# Designing a nanobody for a two-helix patch of a Bacteroides transmembrane protein

## The surface under the binder

The binder covers a patch built from two helical stretches of the target. One, around P23, Q27 and K30, offers a mix of greasy and positively charged side chains. The other runs from D87 through I91 and H94 to S95, with E97 and I98 just beyond it. The target is a transmembrane protein from Bacteroides, and the sequence shown may be only one of its domains.

Target sequence: MEVVNFIFCGIFITMYTAGWFFPKFRQYIKKNIWLDNLPGVLELIFLLNFSEYLFVEQWNWEYGEILSWVISILISLATYYWWDRLDRRTIKKHSKEI

The binder is a nanobody, a single antibody domain that grips mainly through three loops, CDR1, CDR2 and CDR3. Numbering simply runs along each chain as shown.

Starting binder sequence: QVQLVESGGGVVQAGGSLRLSCAASGSTDSILIYAWYRQAPGNVRRLVAAILAYSPVTNYEDSVRGRFTISRDNAENTVSLQMNSLKPEDTAIYYCNVLLSDYGGYDESDSWGQGTQVTVSS

Computed backbone of the complex, before any changes:
Amino acid sequence: MEVVNFIFCGIFITMYTAGWFFPKFRQYIKKNIWLDNLPGVLELIFLLNFSEYLFVEQWNWEYGEILSWVISILISLATYYWWDRLDRRTIKKHSKEI
Amino acid sequence: QVQLVESGGGVVQAGGSLRLSCAASGSTDSILIYAWYRQAPGNVRRLVAAILAYSPVTNYEDSVRGRFTISRDNAENTVSLQMNSLKPEDTAIYYCNVLLSDYGGYDESDSWGQGTQVTVSS
Repeated sequence: MEVVNFIFCGIFITMYTAGWFFPKFRQYIKKNIWLDNLPGVLELIFLLNFSEYLFVEQWNWEYGEILSWVISILISLATYYWWDRLDRRTIKKHSKEI
Repeated sequence: QVQLVESGGGVVQAGGSLRLSCAASGSTDSILIYAWYRQAPGNVRRLVAAILAYSPVTNYEDSVRGRFTISRDNAENTVSLQMNSLKPEDTAIYYCNVLLSDYGGYDESDSWGQGTQVTVSS
């Protein structure tokens, strides 16, 4: 279980990092809707499992499961908006005067 | 190498509309950005509108925002500029432009169309 979750973390971090530095990588993965959504799905799975481990199993918080879902969804939404805004950054850098 | 063929320019009354079209041929898989530029006499060539080849994200010059609409058709490798509510200040030569990028993203180059005249009369 934990090994698989760290593998998911490695994959989505690698994909998001590559997308940050390489617009051609983003162009490649956006041709396929499954590939474009893959790192976000893996991130959500990782965040749910890790936050539940912390809030419920380690810290034993009364509302730990609800808090786990809320925090994971909020972080995933923030990453999604960041990922979407990279395209705006790419297009704005390419304005020029000749 | 990508070749660009522009069409749709001409003369129109103020308040009228025109639609510019640009067809790309050749190595079109390397296109990252489609753009339209314009150059009025005595001025530099400036961006009018741009669109990413792989997403609907666009960028417009402030003076044309809300009046002009850029769109693309990836199946036909074309980009279009719908120009509404034209003003005499929009009179210029309009150029189709594509940004090309290789696999590594280190070599970026532009390809340009021949230009098409748009004249808006009072």

Every structure and binding effect here is computed, and only experiments could confirm them. Each variant is compared with the incumbent, the best design so far.

## CDR2 over D87 and K30

Hey, L52F + Y54L + N59D + D110W: good idea or bad idea for binding? Bad idea; predicted binding drops, and the incumbent stays. In CDR2, the binder's L52 rests on the target's D87 and I91, Y54 hydrogen-bonds to D87, and N59 hydrogen-bonds to S95. D110, in CDR3, only grazes H94. The variant's own pose is too uncertain to read. One likely cost is at position 54, where leucine's side chain cannot hydrogen-bond to D87.

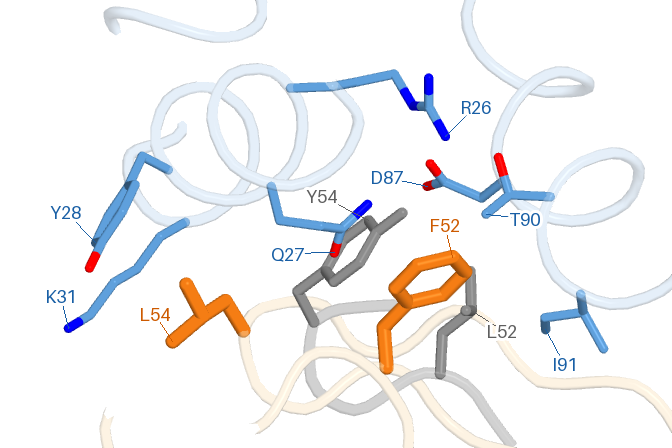
Close-up of Y54L and L52F, old side chains in gray, new ones in orange and the target's residues, including Q27, K31, D87 and I91, in blue. Throughout, dashed lines are the polar contacts of just the one model drawn; only those that persist from model to model count as bonds in the text.

Would the binder hold the target more firmly with Y54K + S55K + L99Q + G104L? No, far less firmly, by prediction, so none of these mutations is kept. Y54 also leans on the target's Q27 and K30, while S55 sits near D87, L99 covers H94 and G104 lies close to F22. No reliable new contacts can be described. Lysine at 54 probably suffers from sitting near K30, since like charges repel.

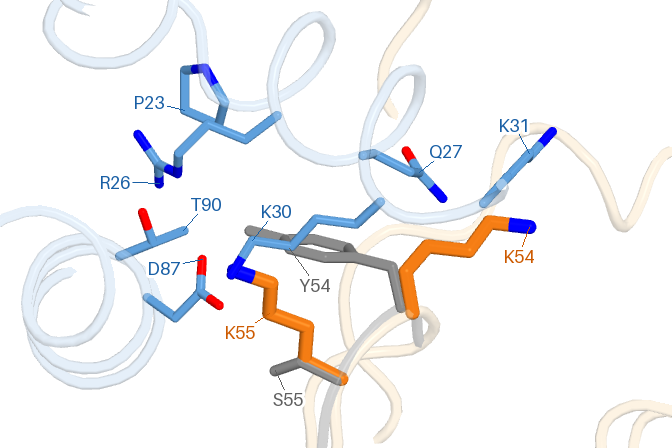
Close-up of Y54K and S55K, the variant laid onto the earlier design's pose, with the target's Q27, K30, K31 and D87 drawn.

Does Y54R + Y106A make this a weaker binder? Yes, a weaker one, the model expects, and the incumbent stands. Arginine brings another positive charge to position 54, near K30, which may again be unwelcome. Y106, in CDR3, makes only slight contact with the target's F22, but its change to alanine came along too, so the loss can't be pinned on either mutation. The modelled pose is not dependable enough to settle it.

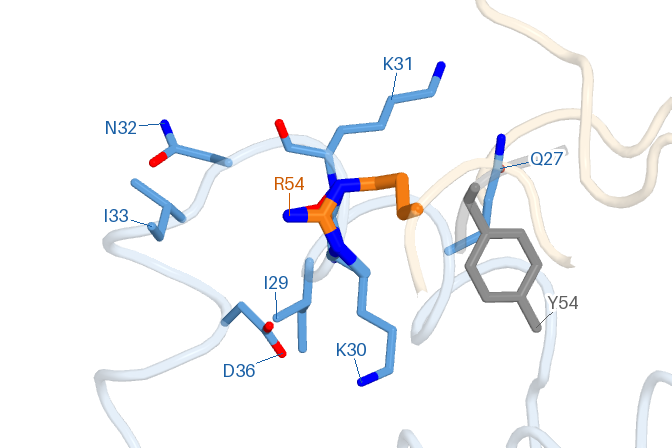
Close-up of Y54R, with the target's Q27, K30 and K31 drawn.

## CDR1 and CDR2, from K24 to H94

With S30R + I33K + V57L + G104Y, is binding tightened or loosened? Loosened, by the prediction, and the incumbent stays. In CDR1, S30 lies near the target's K24 and I33 rests on H94. In CDR2, V57 covers D87 and R88. How the new side chains sit is unclear. Arginine at 30 would place a positive charge near K24, a plausible source of repulsion, though four mutations arrived together.

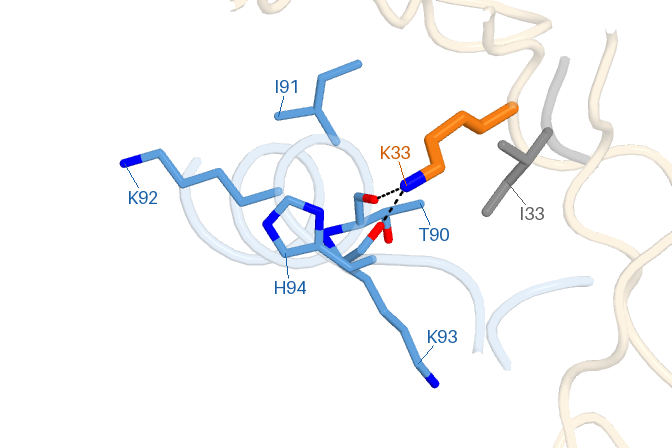
Close-up of I33K, with the target's T90, I91 and H94 drawn.

Would L32M + L52V + T58V + D102N beat the incumbent at binding the target? Probably not; it is predicted to fall short. L32 nestles against the target's P23 and Q27, and L52 against D87 and I91. T58 is at the edge of R88 and I91, and D102 at the edge of K24. The variant's contacts can't be trusted, but valine is smaller than leucine and may cover less of the target at 52.

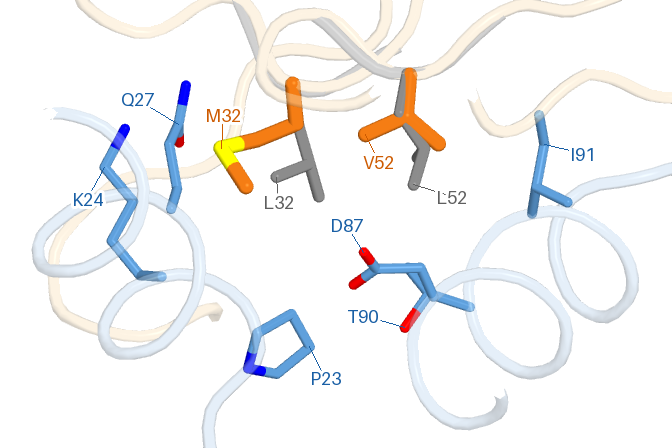
Close-up of L32M and L52V, the variant laid onto the earlier design's pose, with the target's P23, Q27, D87 and I91 drawn.

Is I31L + V57N + S101Y + G104V a good idea or a bad one? A bad one; predicted binding drops and nothing is carried forward. I31 hydrogen-bonds to the target's Q27 through its backbone, V57 lies over D87 and R88, and S101 and G104 sit near K24 and F22. With no dependable pose for the variant, the contacts don't explain which mutation does the damage.

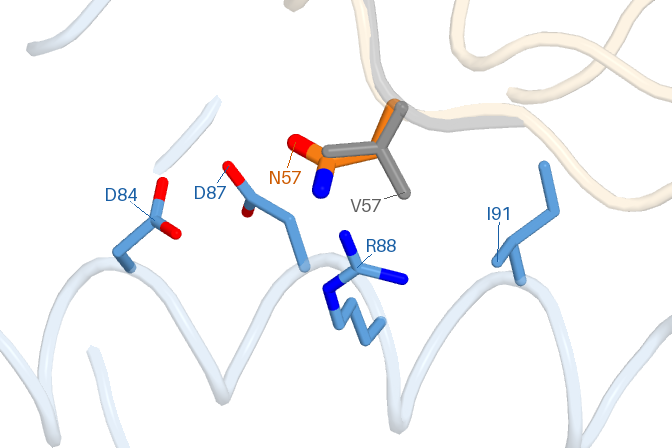
Close-up of V57N, with the target's D87, R88 and I91 drawn.

Would I31Y + I51V + Y54R + D102E give a firmer hold? No, a less firm one, according to the model, so the incumbent remains. I51 has only a light touch on the target's I91, and D102E keeps its negative charge near K24. Y54R is the more suspect change: it gives up tyrosine for a positive charge near K30. That remains an inference, because the new interface is not resolved with confidence.

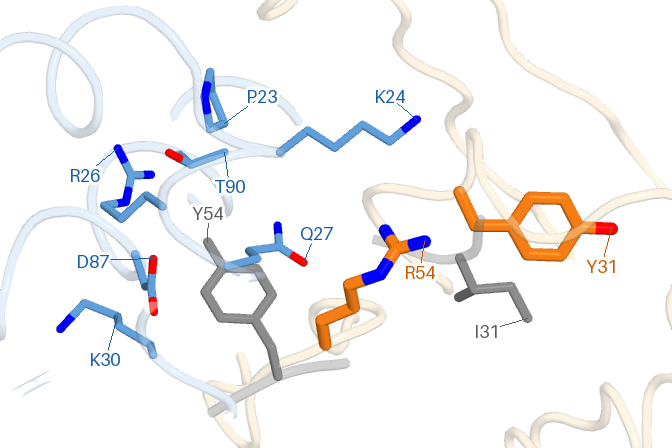
Close-up of Y54R and I31Y, with the target's K24, Q27, K30 and D87 drawn.

What about A53P + Y54T + V57A + D102W: does it make a weaker binder? Yes, a weaker one, by prediction, and the incumbent is unchanged. A53 sits just beside the target's Q27, while Y54 and V57 both lie against D87. Threonine and alanine are smaller than the side chains they replace, so CDR2 probably covers less of the target there. The pose is too doubtful to confirm it, or to separate these changes from A53P and D102W.

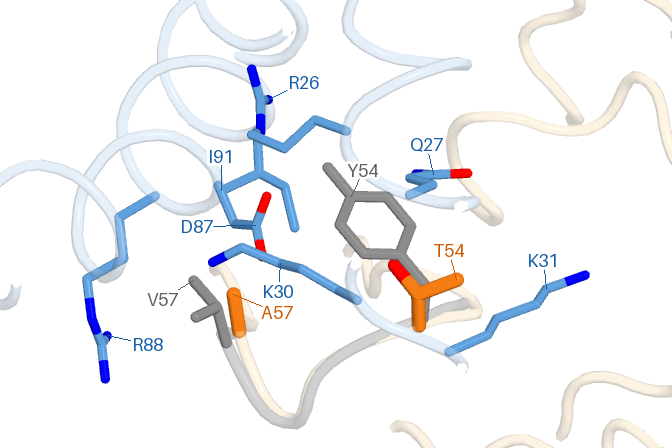
Close-up of Y54T and V57A, with the target's Q27, K30, D87 and R88 drawn.

## CDR3 and CDR2, from F22 to E97

With S55T + L99R + S101Q + G104I, is binding tightened or loosened? Tightened, by the look of the prediction, and all four mutations enter the new incumbent. R99 still covers the target's H94, now also hydrogen-bonds to it, and forms a salt bridge with E97. Q101 hydrogen-bonds to the backbone of K24, I104 packs against F22, and T55 reaches K30. The binder's R46 loses its own salt bridge with E97. Arginine's positive charge suits acidic E97, which probably helps, but the four mutations share the credit.

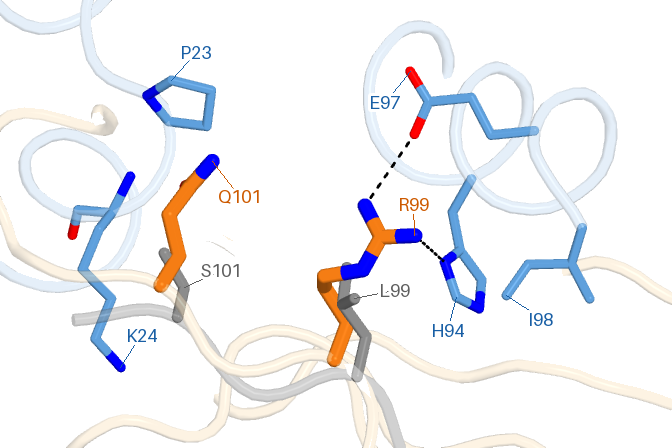
Close-up of L99R and S101Q, with the target's K24, H94 and E97 drawn.

Would L52V + N59F beat this incumbent? Most likely not; it is predicted to fall far short and is dropped. L52 lies against the target's D87 and I91, while N59 touches I91 and hydrogen-bonds to S95. Phenylalanine's side chain cannot make that hydrogen bond, and this may be part of the large loss. The smaller valine may contribute as well, but the model gives no firm view of either.

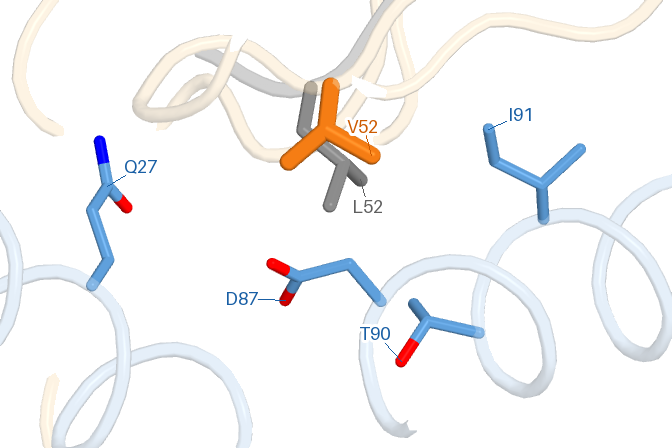
Close-up of L52V, with the target's Q27, D87, T90 and I91 drawn.

Is I33V + I51V + Y54F + R99K a good idea or a bad idea? Neither, really; predicted binding holds about steady, and the incumbent is kept. F54 rests on the target's Q27 and K31 just as Y54 did. V33 loosens its contact with H94, and K99 still covers H94 but loses the salt bridge with E97. The binder's R46 regains its own salt bridge with E97, which may offset that loss.

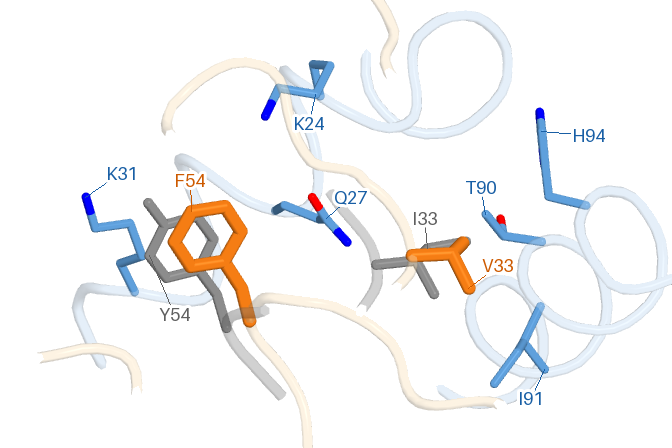
Close-up of Y54F and I33V, with the target's Q27, K31, I91 and H94 drawn.

Would L52F + Y54D hold the target more firmly? Yes, more firmly, the model predicts, and both mutations are carried forward. F52 keeps D87 and I91 and spreads onto Q27 and T90. D54 swaps tyrosine's packing on Q27 for salt bridges with K24 and K31. T55, already in place, now hydrogen-bonds to Q27. A negative charge among lysines is a natural match, though the larger aromatic ring arrived with it and neither mutation is isolated.

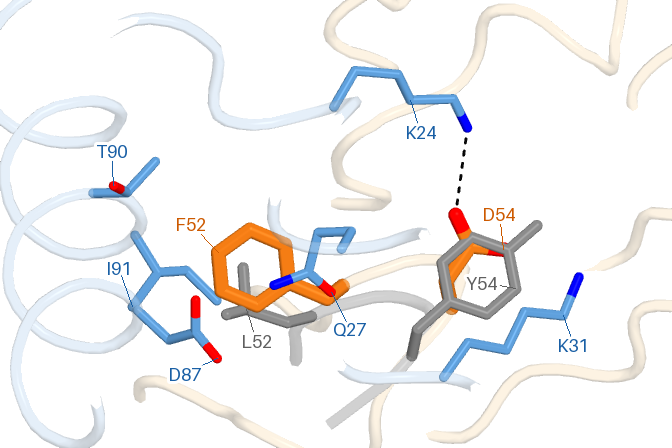
Close-up of L52F and Y54D, with the target's K24, Q27, K31, D87 and I91 drawn.

## CDR1 and CDR3 around K24 and F25

Does S30K + I51Y + R99Q + Y103W weaken the binder? Yes, and by a wide margin in the prediction, so the incumbent stays. S30 sits near the target's K24, Y103 covers K24 and Y28, and R99 pairs with E97. Lysine at 30 puts like charge near K24, a probable cost. Glutamine at 99 also gives up the charge that pairs with E97, but without a believable pose the causes can't be ranked.

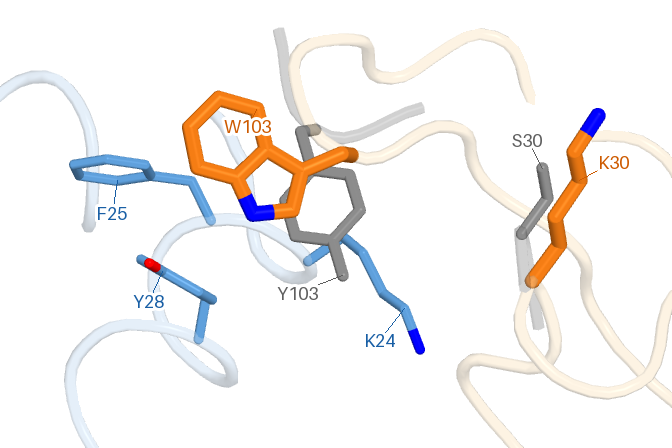
Close-up of Y103W and S30K, with the target's K24, F25 and Y28 drawn.

With T28I + S30D + Y103F + E108Q, is binding tightened or loosened? Tightened, by prediction, and all four mutations join the incumbent. F103 keeps the target's K24 and Y28 and adds F25. Q108 hydrogen-bonds to E97, where the old glutamate had set two negative charges close together. Relieving that repulsion is a likely benefit. D30 still only skims K24, and I28, like T28, has no steady contact with the target, so their shares are unknown.

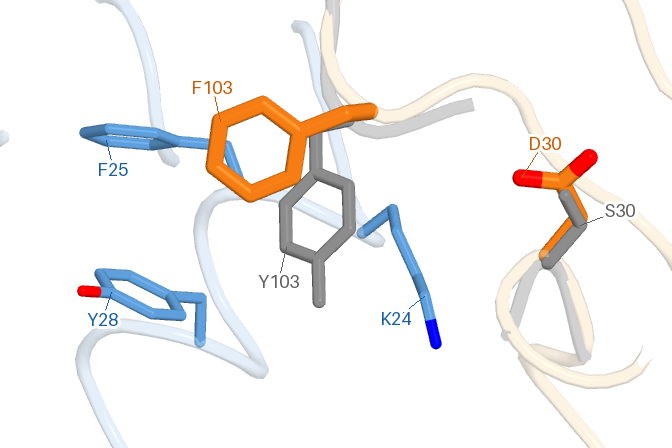
Close-up of Y103F and S30D, with the target's K24, F25 and Y28 drawn.

Would I33L + I51D + F52I + D102I beat the incumbent? Probably not; it is expected to fall far short, and it is set aside. I52 holds on to the target's I91 but loses the Q27, D87 and T90 that F52 covered. L33 keeps H94 and gives up I91. Nearby, D54 loses its salt bridge with K24, and T55 its hydrogen bond to Q27. Isoleucine is smaller than phenylalanine, which probably explains some of the lost coverage.

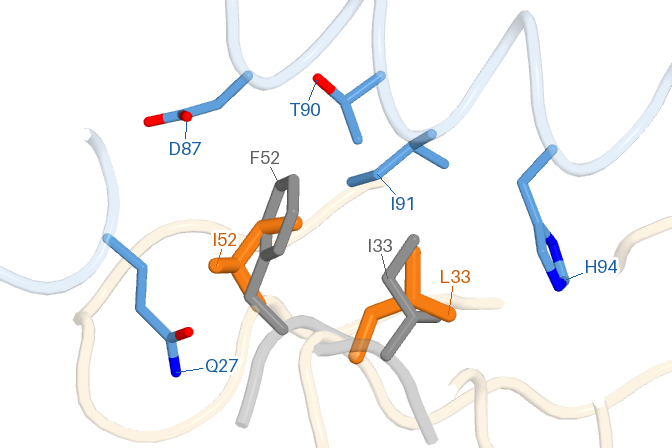
Close-up of F52I and I33L, with the target's Q27, D87, T90, I91 and H94 drawn.

Is D29V + I33Y + F103Y + I104V a good idea or a bad idea? A bad idea; predicted binding drops, and the incumbent holds. V29 keeps the backbone hydrogen bond to the target's K24, and Y33 even adds a hydrogen bond to H94. But Y103 is left with slight contact at K24, and V104 keeps F22 while losing F25. Less greasy contact with F25 may outweigh the gain.

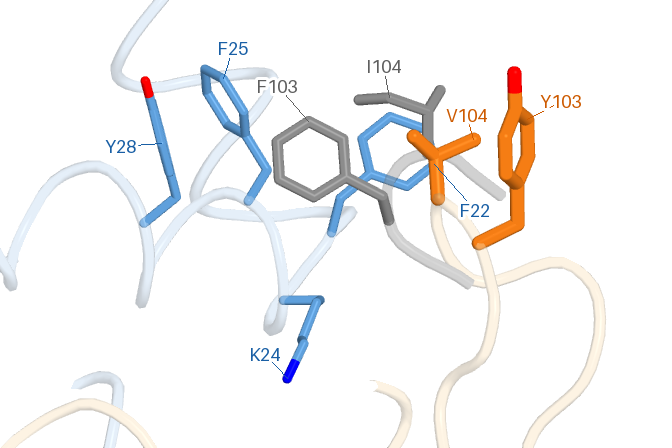
Close-up of F103Y and I104V, with the target's F22, K24, F25 and Y28 drawn.

Would I31D + R99Q hold the target more firmly? No, less firmly, by the model's estimate, and neither mutation is kept. D31 keeps the backbone hydrogen bond to the target's K24 and adds a salt bridge with it. Q99 stays on H94, with a hydrogen bond, but its neutral side chain cannot form a salt bridge with E97. That loss may outweigh the gain at K24, although the pair was never split.

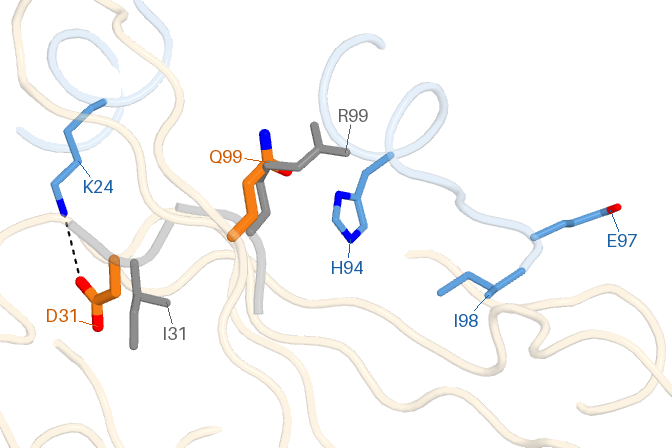
Close-up of R99Q and I31D, with the target's K24, H94 and E97 drawn.

## CDR2 and CDR3, from F22 to K31

Does D54Y + I104G make the binder weaker? Yes, much weaker, the prediction says, so both positions stay as they were. Y54 rests on the target's Q27 and K31 but has no negative charge to pair with K24. G104 is left just brushing F22, without the greasy side chain that had covered F22 and F25. Losing both features plausibly accounts for the large drop, in proportions unknown.

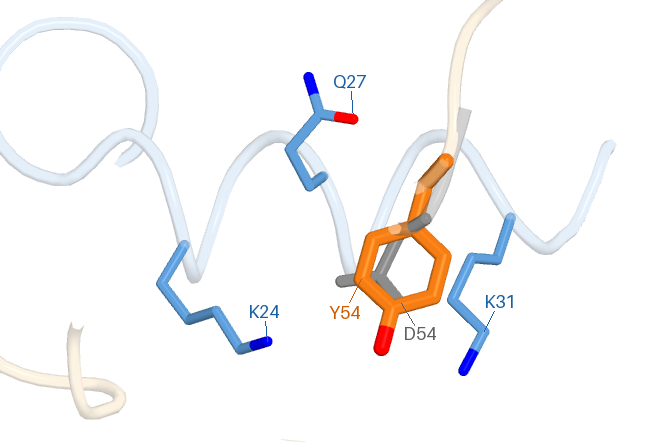
Close-up of D54Y, with the target's K24, Q27 and K31 drawn.

With I33V + F52S + D54F + D110S, is binding tightened or loosened? Loosened, and by a lot in the prediction; the incumbent keeps its place. F52 covers the target's Q27, D87, T90 and I91, and D54 pairs with K24. Serine is small and polar, and phenylalanine carries no charge, so both features are probably lost. The variant's pose is too uncertain to show it directly.

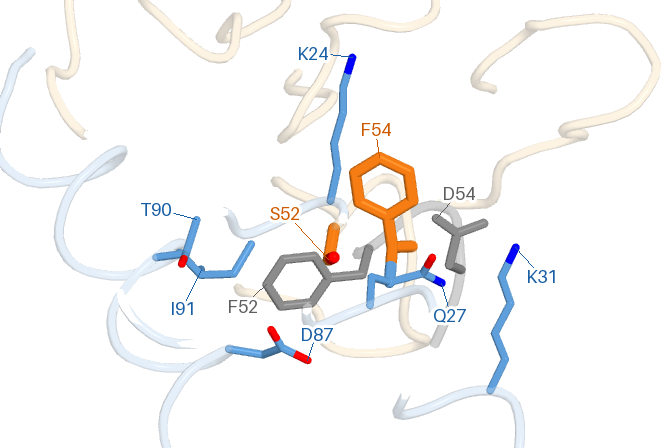
Close-up of D54F and F52S, with the target's K24, Q27, K31, D87 and I91 drawn.

The overall best is therefore the variant that brought in T28I + S30D + Y103F + E108Q, on top of the mutations carried forward before it. It is predicted to bind far better than the starting design, with moderate confidence in its modelled interface.

Final binder sequence: QVQLVESGGGVVQAGGSLRLSCAASGSIDDILIYAWYRQAPGNVRRLVAAIFADTPVTNYEDSVRGRFTISRDNAENTVSLQMNSLKPEDTAIYYCNVRLQDFIGYDQSDSWGQGTQVTVSS

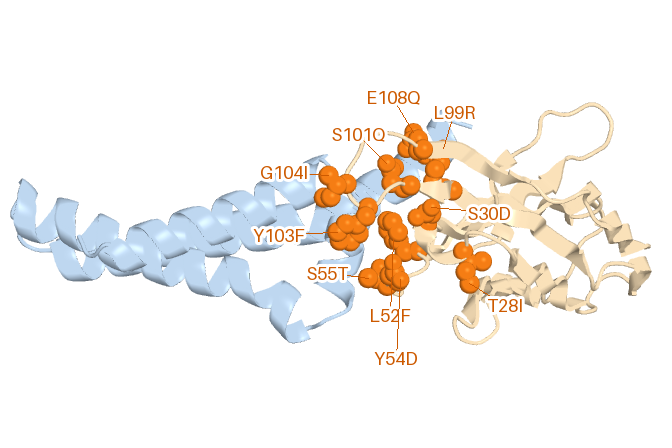
The whole final complex, with the target in pale blue, the binder in pale orange and the side chains that differ from the start shown as orange spheres.

## What this target wants from a binder

The predictions favor matching charge along both helical stretches. Near the target's K24 and K31, position 54 does best with an acid. Lysine and arginine there appear only in losing variants, as they do at position 30. Near E97, position 99 favors arginine. Glutamine there always came with a loss, while lysine once broke even in a mixed variant. Position 108 seems better as neutral glutamine than as glutamate, on the evidence of a single group of mutations.

The greasy parts of the patch want well-filled side chains. Phenylalanine at 52 covers Q27, D87, T90 and I91, and valine, isoleucine and serine there all sit in losing variants. Phenylalanine also lost once, alongside Y54L, so its neighbors matter. At 103, phenylalanine reaches F25, and at 104, isoleucine covers F22 and F25. The alternatives tried at 104, from glycine and valine to leucine and tyrosine, never came out ahead, though always in company.

What to avoid, then, is positive charge facing the lysines, negative charge facing E97, and small or polar replacements at 52 and 104. Most mutations were tested in groups, so these are well-supported leanings rather than isolated effects, and all of them await the bench.